# Changing a minibinder against an NHLP leader peptide family protein

The target is an NHLP leader peptide family natural product from Nitrospinaceae.

Target sequence: MKNKRKEELNGKWKQVATKAVTDDDFRKKLAKNPLTVMKEFELELPEGIEARLEAGYEIKLFTQPEASEELQEEVKWWKIRVDMIREFGQDDKVEAGTIAAPETEEGV

Starting binder: MKEFAKEIEKILEKSETAEEALKKLKKLLKRKRKYMKSSDVDSLGISFLAFAAKSAIQAMKGVEKKEFEKTKKKQLKKVRKMEKKLQ

A model of the two together, with the target as the first chain:
Amino acid sequence: MKNKRKEELNGKWKQVATKAVTDDDFRKKLAKNPLTVMKEFELELPEGIEARLEAGYEIKLFTQPEASEELQEEVKWWKIRVDMIREFGQDDKVEAGTIAAPETEEGV
Amino acid sequence: MKEFAKEIEKILEKSETAEEALKKLKKLLKRKRKYMKSSDVDSLGISFLAFAAKSAIQAMKGVEKKEFEKTKKKQLKKVRKMEKKLQ
Repeated sequence: MKNKRKEELNGKWKQVATKAVTDDDFRKKLAKNPLTVMKEFELELPEGIEARLEAGYEIKLFTQPEASEELQEEVKWWKIRVDMIREFGQDDKVEAGTIAAPETEEGV
Repeated sequence: MKEFAKEIEKILEKSETAEEALKKLKKLLKRKRKYMKSSDVDSLGISFLAFAAKSAIQAMKGVEKKEFEKTKKKQLKKVRKMEKKLQ
């Protein structure tokens, strides 16, 4: 990945990450729709990286095998940040079973 | 890197109550937010610690002593899982 491209990505990521750790509502919104919310910060997937939303709302990022090494490196940049958003954005209190479910399926 | 998770793991492993963990995690988060604004050095590592601290803070709110060990172990597992992906 070229240094200029990496600096651009890191700069926009810094804005997203800073807001996510200071604003609980934004953090939840970001975890729910990472790519959509990141787009609001001009942090968009480049041409050649595709996203697929799976049944569990798992986001899979991929590129063609013949894609440039630069693009394949950028996919890794995106994968780790999306994974981090999702892993640390979930509300763990639901697993305990004693705390009211947030905006989930049953009691809405 | 291995040091990404060390600060969070140390707090979680050494704390005896959720209140103790919350106090230390909030201090860590405040420091990392400050660094995020003033430095661009290793933005991934700083982001990791800040996100992990925020997750742990959210999980520890209102947790009584009876549930602390279970909550602590879950947060440690999340941190270690993500640390492996960074390697």

All structures and effects on binding described here were computational predictions, not measurements.

## Mutant 1: Lys78Arg, Lys81Glu, Leu86Gln

In helix 4 of the starting binder, the first reference, Lys78 touched target Glu87 and Phe88 and formed a salt bridge with Asp92. Lys81 paired with target Glu87, and Leu86 met Ile80. The predicted binding verdict on these changes was much worse. Arg78 switched its salt bridge to Glu87, Gln86 stayed on Ile80, and Glu81 lost steady contact. Placing an acid near Glu87 may have hurt, though no change was isolated.

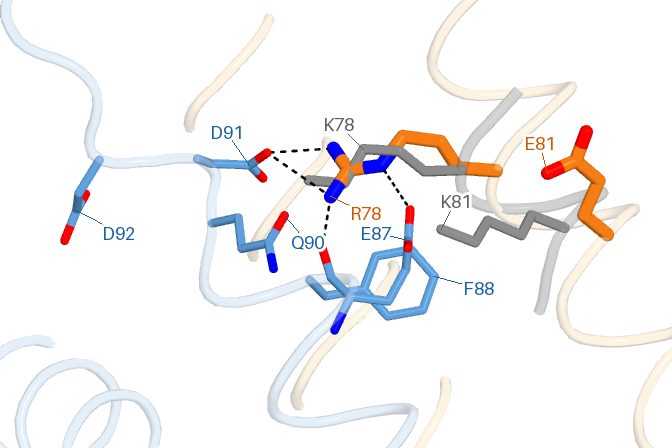
Lys78Arg and Lys81Glu near target Glu87, Phe88 and Asp92, with old side chains gray, new ones orange and target residues blue. Each close-up shows one of several predicted models, with close polar atoms joined by dashes; some don't hold up in repeat predictions, and the text doesn't count them.

## Mutant 2: Leu29Val, Ala52Phe, Lys78Asn

Binder Leu29 in helix 2 grazed target Val21, Ala52 in helix 3 sat against Phe88, and Lys78 paired with Asp92. Together, the changes were predicted to strongly disfavor binding. The binder shifted: Phe52 reached target Met84 as well as Phe88, while Asn78 kept only Phe88. Crowding and the lost salt bridge were both plausible causes.

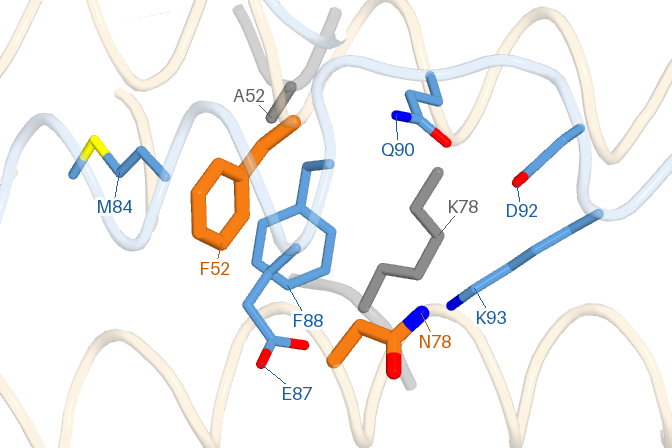
Lys78Asn and Ala52Phe near target Met84, Phe88 and Asp92.

## Mutant 3: Arg33Tyr, Lys37Gln, Phe51Val

In helix 2, binder Arg33 touched target Val21 and Thr22, and Lys37 made a backbone hydrogen bond to Lys14. Phe51 in helix 3 nestled among target Trp13, Ala17, Ala20, Val21, Ile85 and Phe88. With these changes, the binder was predicted to grip far worse. It could not be placed reliably. Valine probably underfilled that hydrophobic pocket, although the other changes may have contributed.

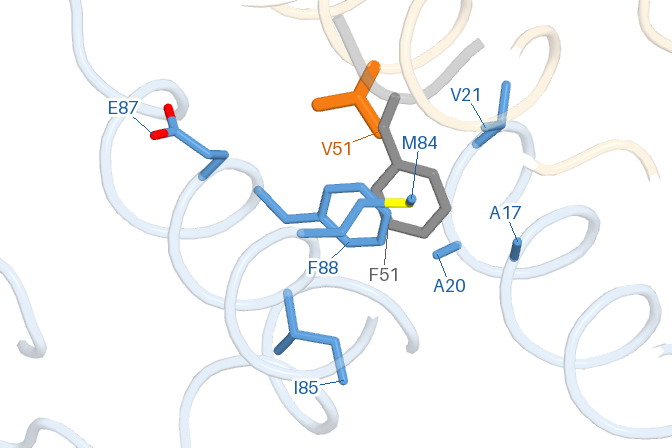
Phe51Val among target Ala17, Ala20, Val21, Ile85 and Phe88.

## Mutant 4: Met36Asp, Asp40Tyr, Lys78Leu

Binder Met36 in helix 2 lay across target Ala17, Thr18 and Val21, loop residue Asp40 brushed Lys14, and Lys78 paired with Asp92. The computed verdict was much weaker binding. No dependable arrangement emerged. Putting a charge on a largely nonpolar patch and removing the lysine's charge could each have been costly.

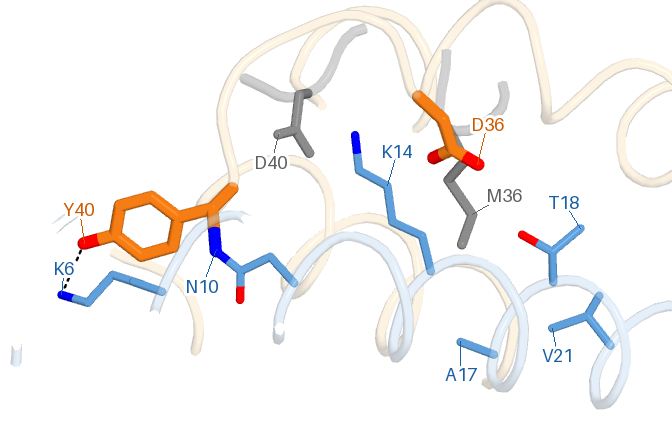
Met36Asp and Asp40Tyr near target Lys14, Ala17, Thr18 and Val21.

## Mutant 5: Ala52Gly

The methyl group of binder Ala52 rested on target Phe88. Removing it was predicted to strongly disfavor binding. Gly52 hardly reached the ring, the binder shifted, and binder Phe48 and Phe51 lost target Met84 and Ala17, respectively. The methyl probably helped seat helix 3, which flexible glycine may also have destabilized.

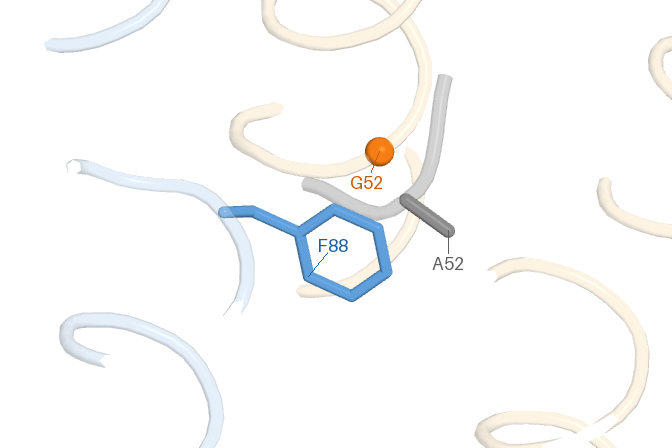
Ala52Gly beside target Phe88.

## Mutant 6: Ser43Val

Binder Ser43 in helix 3 only skimmed target Asn10 and Trp13. With Ser43Val, the binder was predicted to grip worse. Yet Val43 made fuller contact with both, and binder Val79 reached target Phe88, so the contacts did not explain the decline.

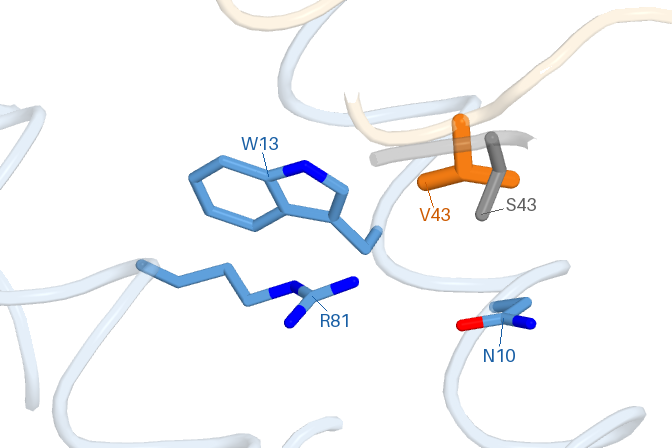
Ser43Val near target Asn10, Trp13 and Arg81.

## Mutant 7: Ala50Met

Binder Ala50 in helix 3 touched target Val21. The predicted verdict on Ala50Met was improved binding, and this mutant became the reference. Met50 kept Val21, binder Gln58 gained a hydrogen bond to target Asp24, and binder Met36 traded target Ala17 for Lys14. The longer nonpolar side chain probably covered the surface around Val21 more fully.

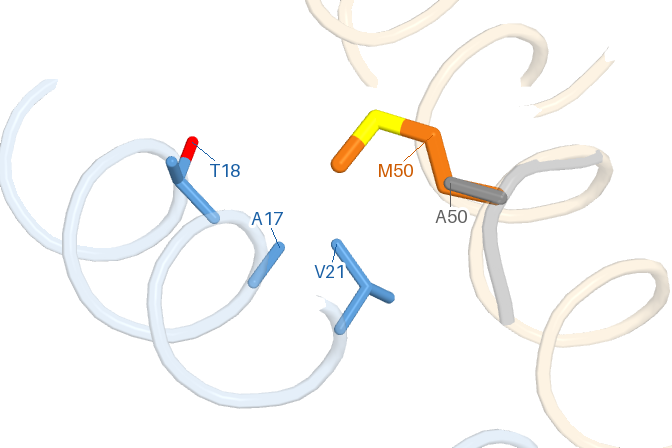
Ala50Met near target Ala17, Thr18 and Val21.

## Mutant 8: Gln58Glu

In the new reference, Gln58 of binder helix 3 hydrogen-bonded to target Asp24. Gln58Glu had a roughly neutral predicted influence on binding and was not kept. Glu58 sat near the like-charged Asp24, and binder Met36 lost its backbone hydrogen bond to target Lys14. Apparently neither bond mattered much.

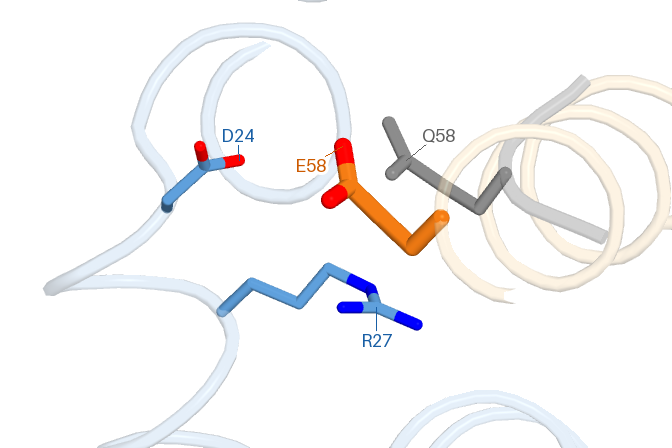
Gln58Glu near target Asp24 and Arg27.

## Mutant 9: Glu67Asn

Binder Glu67 in helix 4 had no lasting contact with the target. With Glu67Asn, the predicted grip was about the same, so the reference stood. Asn67 touched target Val94, and binder Asp42 gained salt bridges to target Lys6 and Arg81. These peripheral contacts seemed to add little.

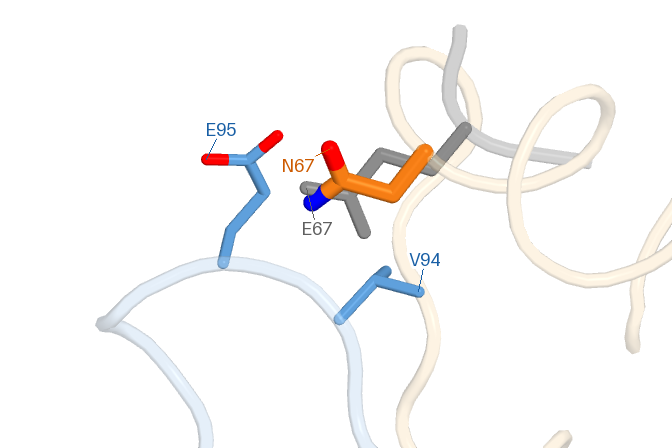
Glu67Asn near target Val94 and Glu95.

## Mutant 10: Glu64Pro

Binder Glu64, in the loop between helices 3 and 4, had no regular target partner. The computed verdict on Glu64Pro was far weaker binding. The binder's placement became uncertain. Proline restricts the backbone and may have distorted the turn that aligns those helices.

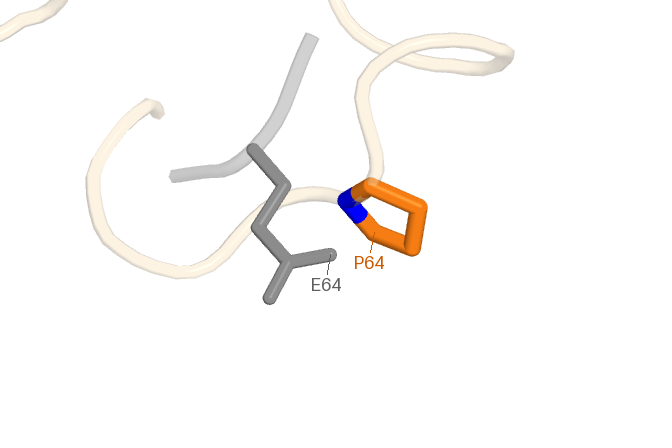
Glu64Pro laid onto the reference pose, with no target residue close enough to draw.

## Mutant 11: Ala52Glu

Binder Ala52 still lay against target Phe88. Ala52Glu was predicted to strongly disfavor binding. No reliable complex emerged, plausibly because a larger, charged group fitted poorly against the ring. With the glycine and phenylalanine results, this suggested a snug site suited to alanine.

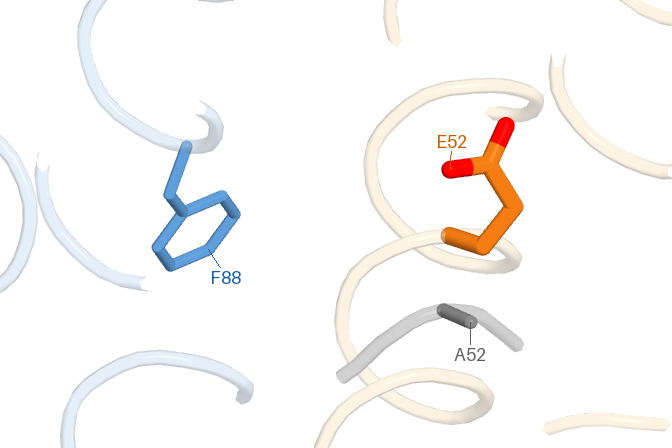
Ala52Glu beside target Phe88.

## Mutant 12: Ser43Val, Lys65Glu, Lys81Arg

Binder Ser43 brushed target Asn10, Trp13 and Arg81. In binder helix 4, Lys65 had no steady partner, and Lys81 paired with target Glu87. With these changes, the binder was predicted to grip better, and it became the reference. Val43 touched target Asn10 and Lys14, Glu65 remained without a partner, and binder Arg81 preserved the salt bridge. Ser43Val alone had lowered predicted binding before Met50 was present, so either its effect depended on context or the other changes outweighed it.

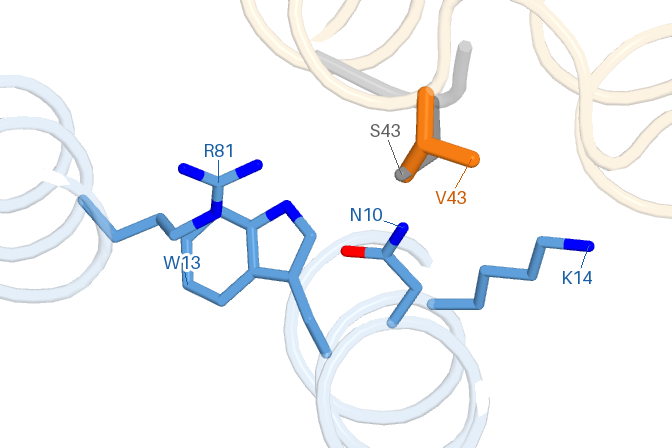
Ser43Val near target Asn10, Trp13, Lys14 and Arg81.

## Mutant 13: Met36Lys, Gln75Glu, Lys78Glu

Binder Met36 now touched target Lys14, while Gln75 and Lys78 in helix 4 both engaged Asp92. The predicted verdict was much weaker binding. No trustworthy placement was found. Each change put a charge where the target carried the same one, so repulsion was a likely cause.

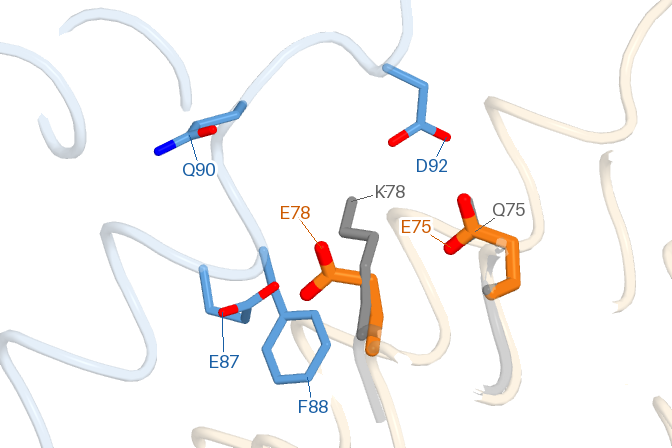
Lys78Glu and Gln75Glu laid onto the reference pose near target Glu87, Phe88 and Asp92.

## Mutant 14: Leu44Ala

Binder Leu44 in helix 3 leaned on target Met84. Leu44Ala was predicted to have little influence on binding and was not carried forward. Ala44 only grazed target Arg81 and Met84, while binder Phe51 gained target Leu30 and binder Lys74 paired with Asp92. The leucine's bulk seemed dispensable, or was compensated for.

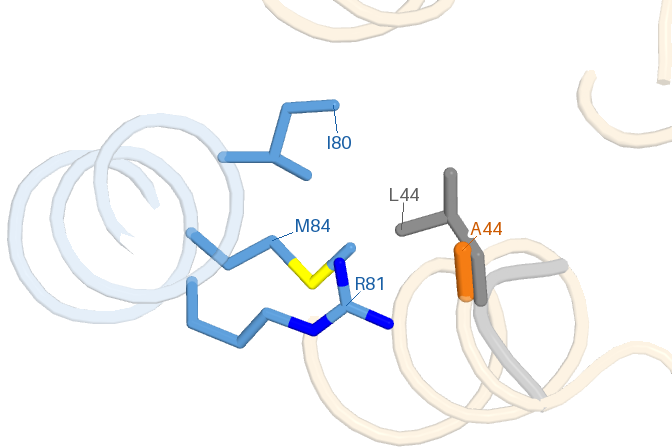
Leu44Ala near target Ile80, Arg81 and Met84.

## Mutant 15: Met50Thr, Ser55Arg, Lys78Asn

Binder Met50 covered target Ala17 and Val21, Ser55 in helix 3 touched Phe88, and Lys78 paired with Asp92. With these changes, the predicted grip was far worse. The binder had no convincing position. Reduced nonpolar cover, crowding at Phe88 and the missing salt bridge could all have contributed.

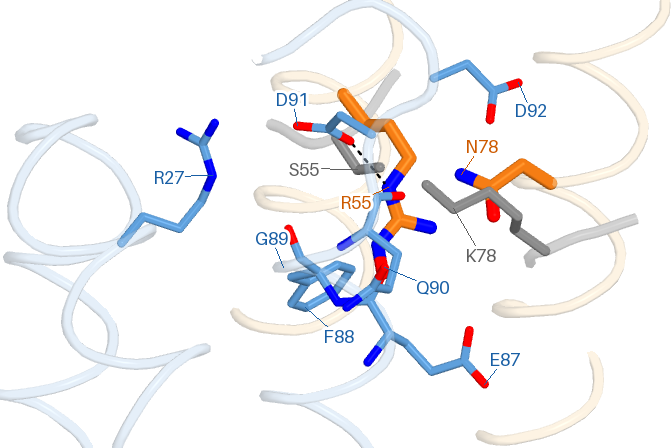
Ser55Arg and Lys78Asn near target Glu87, Phe88 and Asp92.

## Mutant 16: Asp40Lys

Binder loop residue Asp40 now formed a salt bridge with target Lys14. The computed verdict on Asp40Lys was steady binding, and the reference stayed. Lys40 made only glancing contact with Lys14, while binder Phe51 and Lys74 gained the same contacts as in mutant 14. The lost salt bridge probably contributed little.

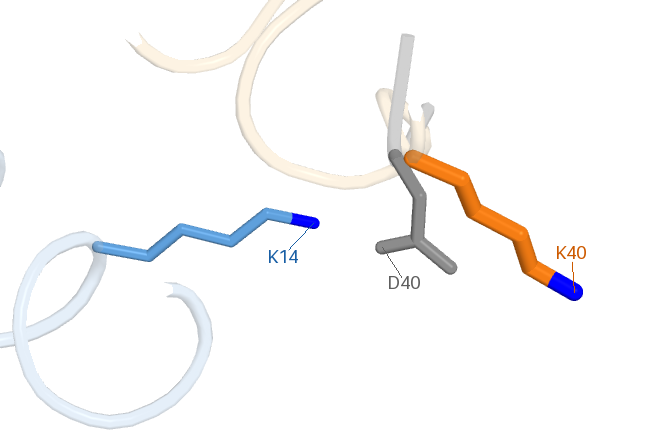
Asp40Lys beside target Lys14.

## What this target wants from a binder

The best design was mutant 12, carrying Ser43Val, Ala50Met, Lys65Glu and Lys81Arg. It had a confidently modelled interface and was predicted to bind far better than the start.

Final binder: MKEFAKEIEKILEKSETAEEALKKLKKLLKRKRKYMKSSDVDVLGISFLMFAAKSAIQAMKGVEEKEFEKTKKKQLKKVRRMEKKLQ

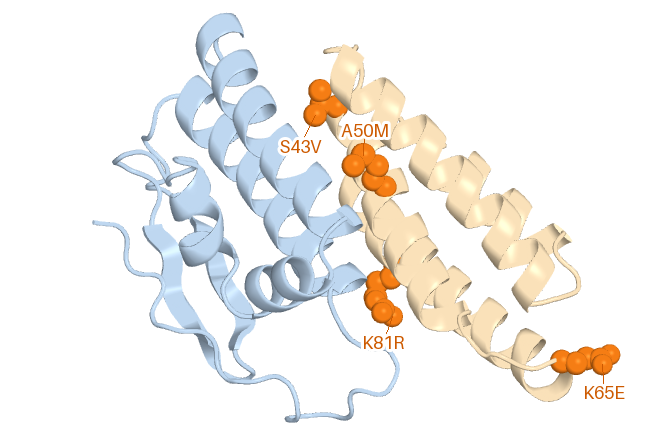
The whole final complex, with the target pale blue, the binder pale orange and side chains that differ from the start as orange spheres.

The predictions favored a hydrophobic core on binder helix 3: aromatic Phe51 among target Trp13, Ala17, Ala20, Ile85 and Phe88, long nonpolar Met50 over Ala17 and Val21, and small Ala52 against Phe88. Of these, only positions 50 and 52 were changed alone. Binder Phe48 and Met82, never varied, also covered target Met84 and Phe88.

Around this core, the favored design set positive charges against target acids: binder Lys54 with Asp24, Lys78 with Asp92, Arg81 with Glu87 and Lys85 with Asp83. Every mutant replacing Lys78 fared far worse, though always alongside other changes.

The predictions argued against glycine or glutamate at binder position 52, proline at 64 and, less directly, acids facing target Glu87 and Asp92. Binder positions 40, 44, 58 and 67 tolerated the changes tried, and extra contacts alone did not ensure better predicted binding.